The target is an antibiotic biosynthesis monooxygenase from Actinomycetota, or possibly one domain of it.

Target sequence: MLIVAGHLVLDPEDRDAHIVASTAAVRLARQAPGCLDFAVSADPVDLTRVNVFERWARAEDLDAFRATSGDPDDEPVDFSRIRHFEIEQYSIQDRSQRR

Starting nanobody, numbered sequentially along the chain: QVQLQESGGGLVQAGGSLRLSCAASGRDFSRLNIGWFRQAPGKEREFVAAVAGGNGSTYYADSVKGRFTISRDNAKNTVFLQMNSLKPEDTAVYYCAGAGSNNIYPPEDSMVYWGKGTQVTVSS

In silico complex, binder last:
Amino acid sequence: MLIVAGHLVLDPEDRDAHIVASTAAVRLARQAPGCLDFAVSADPVDLTRVNVFERWARAEDLDAFRATSGDPDDEPVDFSRIRHFEIEQYSIQDRSQRR
Amino acid sequence: QVQLQESGGGLVQAGGSLRLSCAASGRDFSRLNIGWFRQAPGKEREFVAAVAGGNGSTYYADSVKGRFTISRDNAKNTVFLQMNSLKPEDTAVYYCAGAGSNNIYPPEDSMVYWGKGTQVTVSS
Repeated sequence: MLIVAGHLVLDPEDRDAHIVASTAAVRLARQAPGCLDFAVSADPVDLTRVNVFERWARAEDLDAFRATSGDPDDEPVDFSRIRHFEIEQYSIQDRSQRR
Repeated sequence: QVQLQESGGGLVQAGGSLRLSCAASGRDFSRLNIGWFRQAPGKEREFVAAVAGGNGSTYYADSVKGRFTISRDNAKNTVFLQMNSLKPEDTAVYYCAGAGSNNIYPPEDSMVYWGKGTQVTVSS
């Protein structure tokens, strides 16, 4: 099982537009085989920060999703508005082994 | 299915310029995110720059901002990396890579399609 998690930093005036532009990708990811969770959220304290959380059953499922493109009428996110990001990928054991 | 081929590498003096090309074949190029990565001997591969499918937005690693420019020509199915003010530290094999346009952030090690690489050598 794989977690992809971290954050993006944008100028405050660009942050909410990034979340809106992410909507199509979030919907597609949540329908993709092996996607267990996918969230893109405004940080409740920091107006520059977008939090990202993804959970995938297998690394191959994530790779398959990353090879796909959405509806050609949907605009992708604007990479030039991202000042930086820190997103990491973690291999983890089944959570059912914790009480 | 997408195939990527780099060209334009070579030997150049420090302070010089090179332009790399990445030619793509296969399905709808205009909707692929395309990036450049580089790997020096004994180092891990590092991200250089990316250009989004659709809107053509760009993202650059800090080490190349202001010196390198990524662009795309969808009519020619080609992405370019214009490298100016080259330094010996820029010496590496440069790889073109691609992914679908569902990314919320620039893909670093998450690219799906990879070229074979082109050598860039910057001498002092």

All structures and binding effects described here are inferred by computation, not observed.

Trial 1 changes three CDR3 residues: S to T at position 101, N to W at 102 and S to Y at 110. The predicted interaction with the target is essentially unaffected. W102 reaches target A24, A25 and L28 but gives up the asparagine's side-chain hydrogen bonds, while T101 only grazes the target and Y110 rests on target R66 as serine did. Gains and losses may cancel, and the starting design remains the baseline.

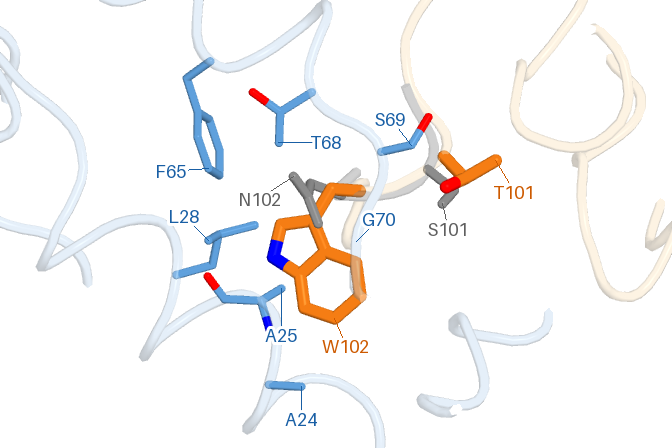
N to W at 102 and S to T at 101 near target A25, L28, T68 and S69, with old side chains gray, new ones orange and target residues blue. Only one of the repeated predictions is pictured each time, with dashes for its possible hydrogen bonds; the discussion ignores those that don't recur across predictions.

In trial 2, with Y to F at position 113, affinity will probably stay put. This CDR3 ring moves from brushing target A67 to lying against it. Neither the hydroxyl nor the closer fit seems to matter much, and the change is not kept.

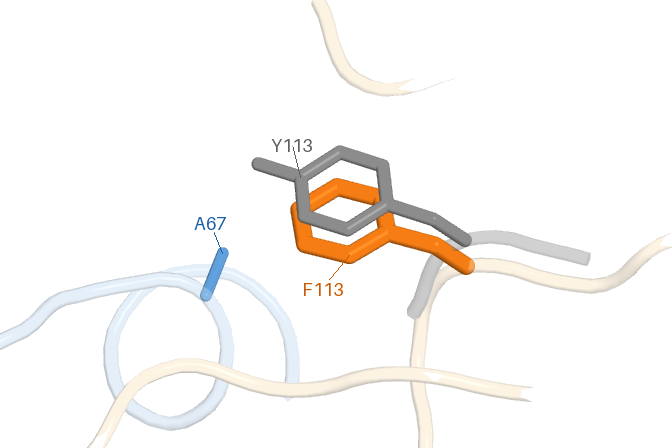
Y to F at 113 beside target A67.

Trial 3 combines R to L at position 27, N to F at 55 and Y to V at 59. The variant shows reduced predicted binding. Position 27, in CDR1, makes no lasting contact either way. In CDR2, F55 cannot replace the asparagine's hydrogen bonds to the backbone of target P76 and V77, and V59 leaves target I82 and F85 for F79. Either loss could be responsible.

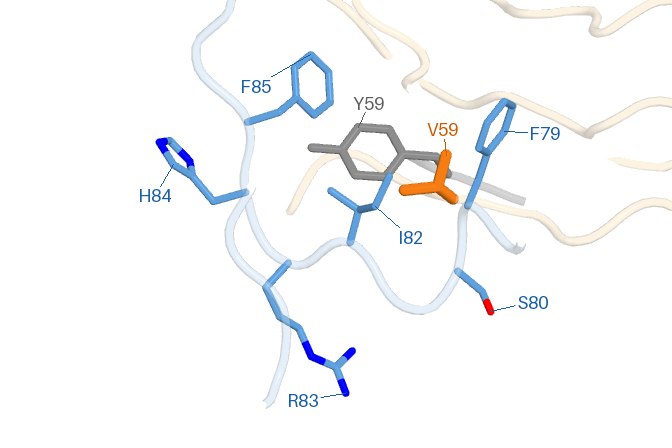
Y to V at 59 among target F79, I82 and F85.

Trial 4, V to G at position 112, brings a decline from the baseline in predicted affinity. The valine lies against target R66 and A67, which glycine scarcely reaches. Removing this small nonpolar contact, and perhaps loosening CDR3, would explain the cost.

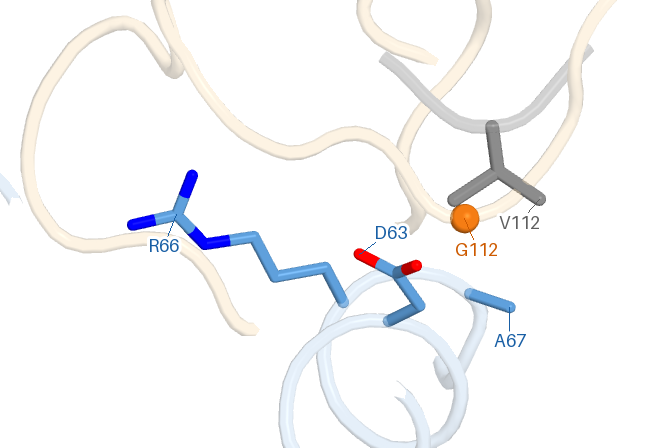
V to G at 112 near target D63, R66 and A67.

Trial 5 makes S to T at position 101 alone, and the modelled complex strengthens. Serine hydrogen-bonds only to target S69. Threonine keeps the backbone bond there, nestles against that residue and adds bonds to the backbone of target T68 and G70. Its branched side chain may steady the binder against this loop, a fit not seen alongside the other changes of trial 1. This variant becomes the baseline.

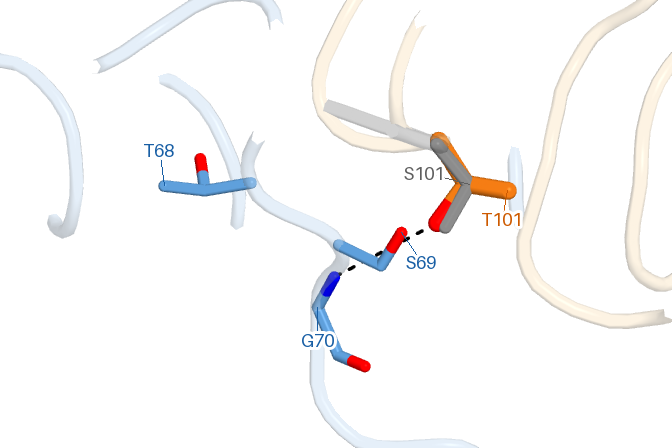
S to T at 101 beside target T68, S69 and G70.

Trial 6 changes G to R at position 100, and the predicted interaction suffers badly. The glycine forms a backbone-to-backbone hydrogen bond with target R66, whereas the arginine variant cannot be placed reliably on the target. A long side chain may not fit here, though no dependable contacts are available to confirm this.

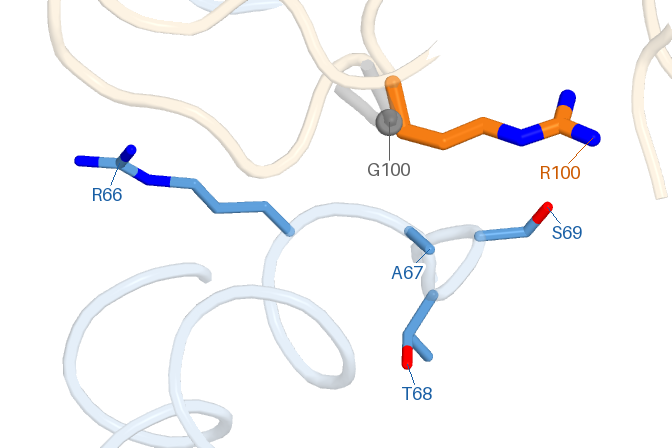
G to R at 100 near target R66, A67, T68 and S69.

With S to G at position 110, in trial 7, affinity is expected to hold steady. The serine's contact with target R66 fades, and binder R27 loses its hydrogen bonds to target A67 and S69. These contacts appear dispensable, but the baseline stays as it is.

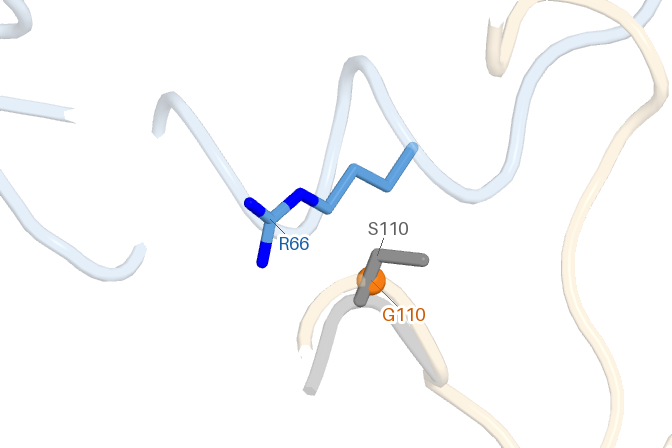
S to G at 110 beside target R66.

The variant of trial 8, P to V at position 106, shows improved predicted binding and becomes the baseline. Valine retains the proline's contacts with target F79 and F85 but not I82, and binder Y105 gains target V52. Freeing the backbone from the proline ring may let CDR3 settle differently, but several neighboring contacts vanish too, so the gain has no clear explanation.

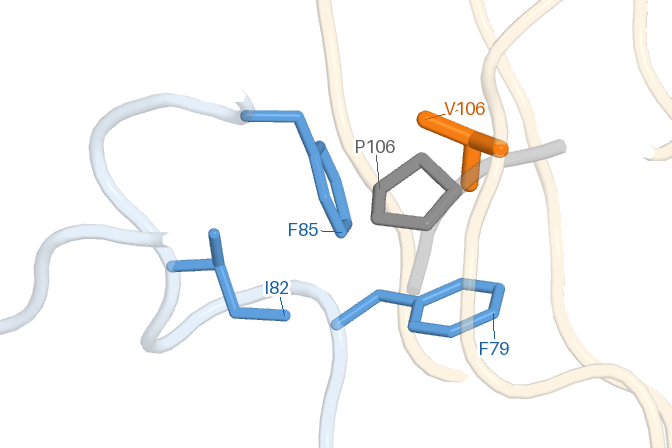
P to V at 106 among target F79, I82 and F85.

Trial 9 brings together R to Y at position 27, N to F at 55 and I to L at 104. Predicted affinity falls far below the baseline. Y27 and F55 make no stable contacts, forfeiting hydrogen bonds to target A67 and S69 and to P76 and V77, respectively. L104 shifts from target V77 to S22 and A25. F55 has now appeared in two setbacks, which makes it a suspect without isolating it.

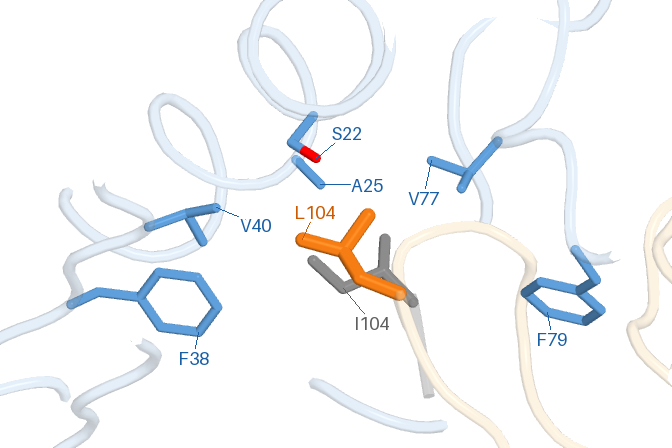
I to L at 104 near target S22, A25 and V77.

Trial 10 changes I to V at position 104, and the modelled complex weakens. Valine still meets target V77 and also touches S22, but binder Y105 loses target F85. The shorter side chain may fill this largely nonpolar site less well.

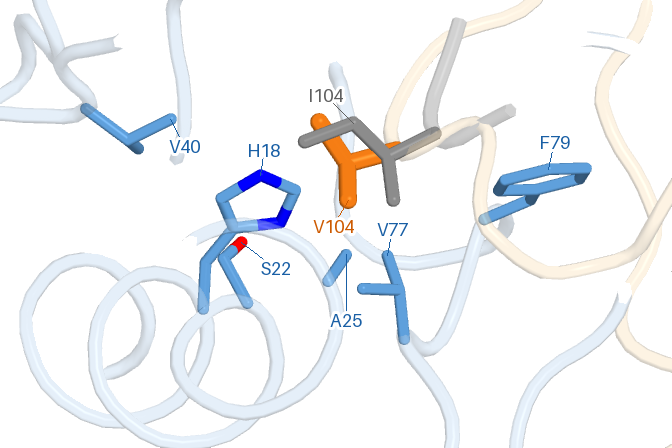
I to V at 104 near target S22, A25 and V77.

In trial 11, Y to W at position 105, the predicted interaction suffers. Tryptophan keeps contact with V52, E54 and I87 on the target's strands, but loses F85 and the hydrogen bond to E54. A larger ring seems a poor substitute for a hydroxyl placed to meet that carboxylate.

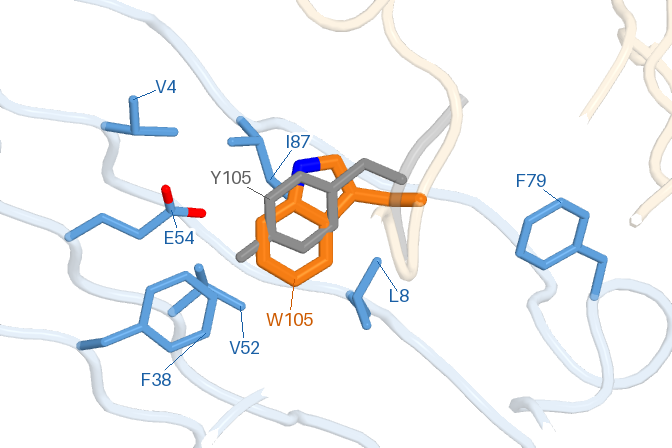
Y to W at 105 near target V52, E54 and I87.

With N to E at position 103, in trial 12, affinity will probably decrease sharply. The asparagine rests against target R66, and glutamate forms a salt bridge with it. Next door, however, binder N102 loses its backbone pairing and close fit with target T68. The ion pair may not repay that disturbance or the cost of taking a charge out of water.

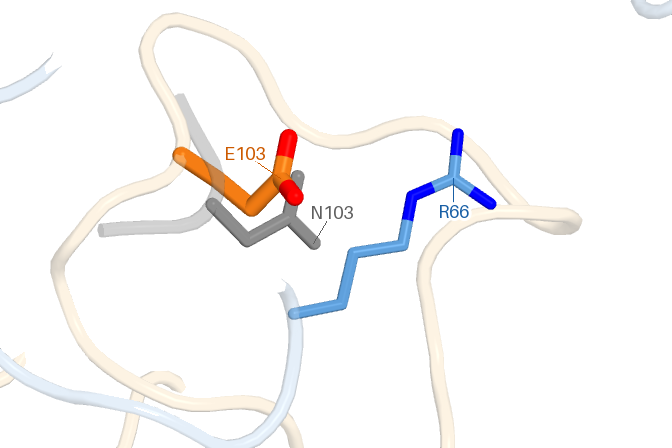
N to E at 103 beside target R66.

Trial 13 combines G to D at position 56, I to L at 104 and P to T at 107. The variant shows improved predicted binding, and all three changes enter the baseline. L104 spans target S22, A25 and V77, where isoleucine met only V77. Position 56 in CDR2 has no regular partner before or after, and T107 lies on target F85 as proline did. Fuller nonpolar contact at 104 is a plausible cause, but leucine was also present in trial 9 and cannot be credited alone.

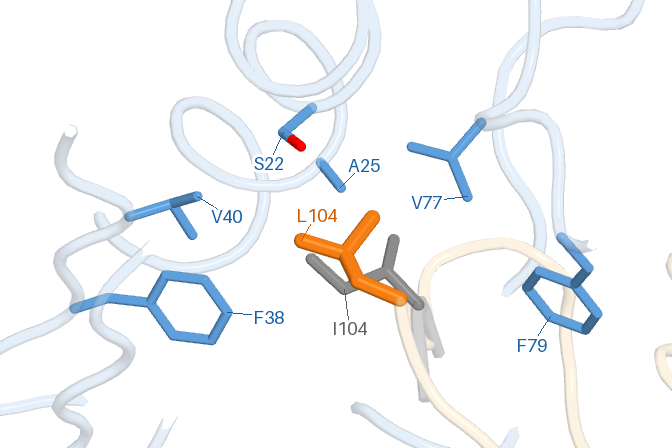
I to L at 104 among target S22, A25, V40 and V77.

Trial 14, L to S at position 104, marks a predicted decline from the baseline. Serine only skims target S22, A25 and V77, and binder N103 lets go of target R66. As with valine, the result suggests that this site needs a larger hydrophobic side chain.

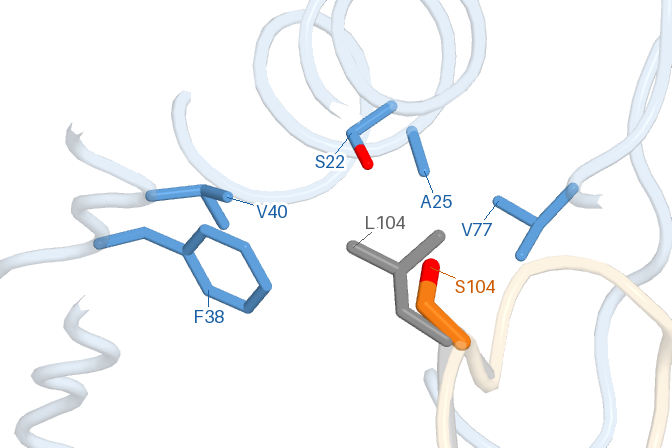
L to S at 104 near target S22, A25 and V77.

Trial 15 changes G to Y at position 54, G to D at 100 and N to T at 102, and the modelled complex weakens. In CDR2, Y54 gains contact with target P72 and P76. D100 trades the backbone bond to target R66 for contacts with S69 and G70, while T102 reaches target L28 but keeps little of the asparagine's bonding to T68 and G70. The disrupted CDR3 network may outweigh the new contacts.

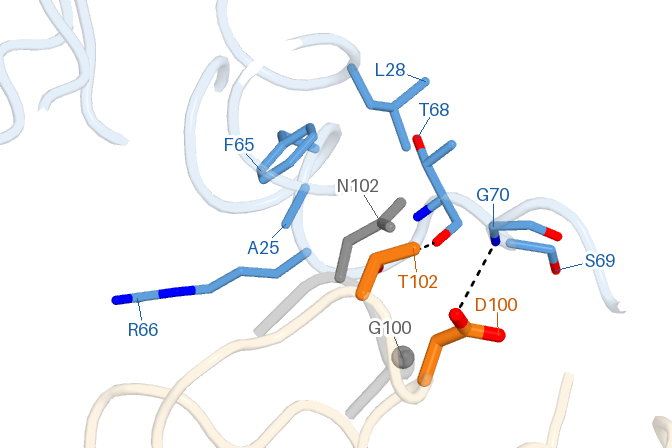
N to T at 102 and G to D at 100 near target L28, R66, T68 and G70.

In trial 16, Y to E at position 59, the predicted interaction suffers. Tyrosine covers target I82, H84 and F85, whereas glutamate reaches only F85. Together with the valine of trial 3, this suggests that the patch prefers a broad aromatic face.

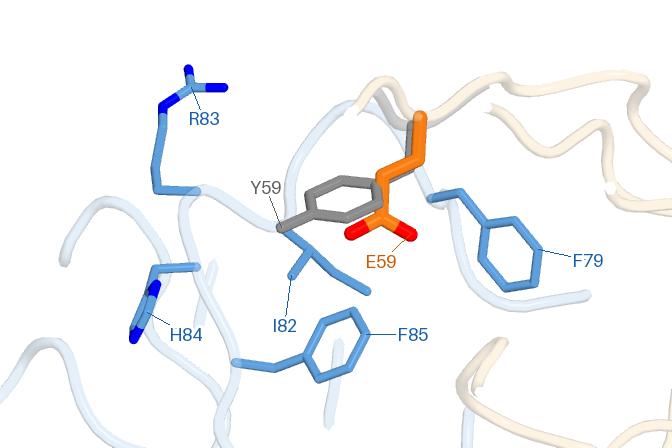
Y to E at 59 beside target I82, H84 and F85.

With S to N at position 57, N to K at 102 and Y to S at 105, in trial 17, affinity will probably drop steeply. In CDR2, N57 hydrogen-bonds to target D78 but loses F79. K102 gains a salt bridge to target D74 at the expense of the asparagine's side-chain bonds, and S105 abandons target E54 and I87. With so much altered, the damage cannot be assigned to one change.

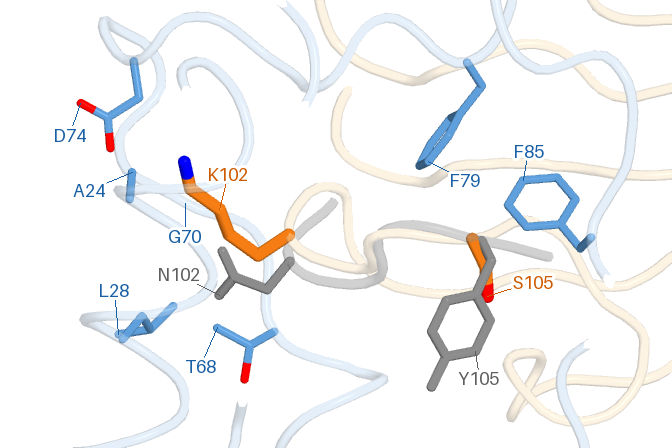
N to K at 102 and Y to S at 105 near target T68, D74 and F85.

The variant of trial 18, R to N at position 31, shows essentially unchanged predicted binding and is not adopted. This CDR1 residue loses contact with target G70 and P72 but keeps its backbone bond and fit against S69. The arginine's extra reach apparently adds little.

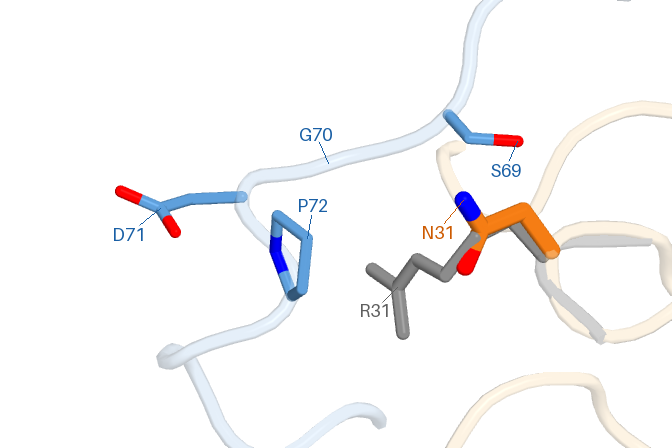
R to N at 31 near target S69, G70 and P72.

Trial 19 changes T to A at position 101, N to S at 103 and S to A at 110. Predicted affinity shows no real departure from the baseline, which is retained. A101 holds target S69 but loses the bonds to T68 and G70, and S103 and A110 hardly meet target R66. Meanwhile binder Y105 and V106 gain target V52 and F85, respectively. This may compensate, and it suggests that the value of T101 depends on its surroundings.

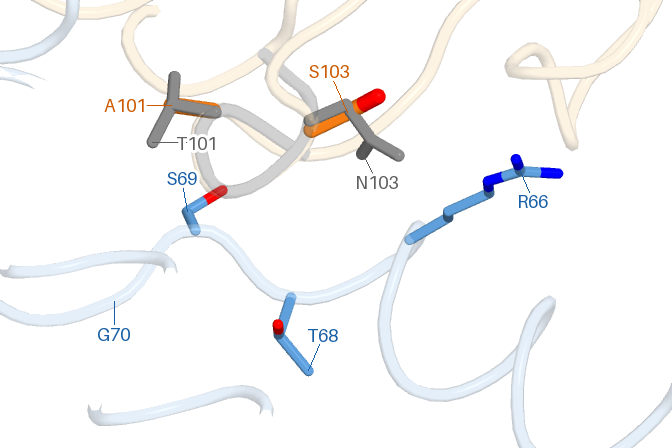
T to A at 101 and N to S at 103 near target R66, T68, S69 and G70.

The best design is that of trial 13, predicted to bind far better than the start and modelled with a confident interface. It carries D56, T101, L104, V106 and T107.

Final sequence: QVQLQESGGGLVQAGGSLRLSCAASGRDFSRLNIGWFRQAPGKEREFVAAVAGGNDSTYYADSVKGRFTISRDNAKNTVFLQMNSLKPEDTAVYYCAGAGTNNLYVTEDSMVYWGKGTQVTVSS

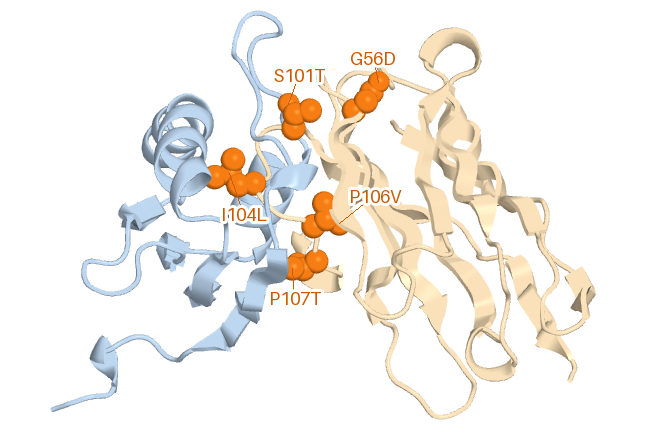
The final complex, with the target pale blue, the binder pale orange and side chains that differ from the start as orange spheres.

Against this target, the predictions favor a CDR3 that follows the target's R66 to G70 segment through hydrogen bonds, using glycine at binder position 100, threonine at 101 and a neutral residue such as asparagine at 103. Asparagine bonds extensively at 102, although one tryptophan variant held level. Nonpolar contact comes from leucine at 104 against target S22, A25 and V77, valine at 106 against F79, and valine at 112 against R66 and A67. Tyrosine suits both 105, where it bonds to target E54, and 59, where it covers target I82, H84 and F85. On weaker evidence, N55 and S57 are worth keeping for their bonds to the target's P76 to F79 stretch. Binder positions 31, 110 and 113 tolerate the substitutions tried. The predictions discourage a bulky side chain at 100, shrinking 104 or 112, replacing the tyrosines at 59 and 105, and adding a salt bridge that disturbs the existing hydrogen bonds.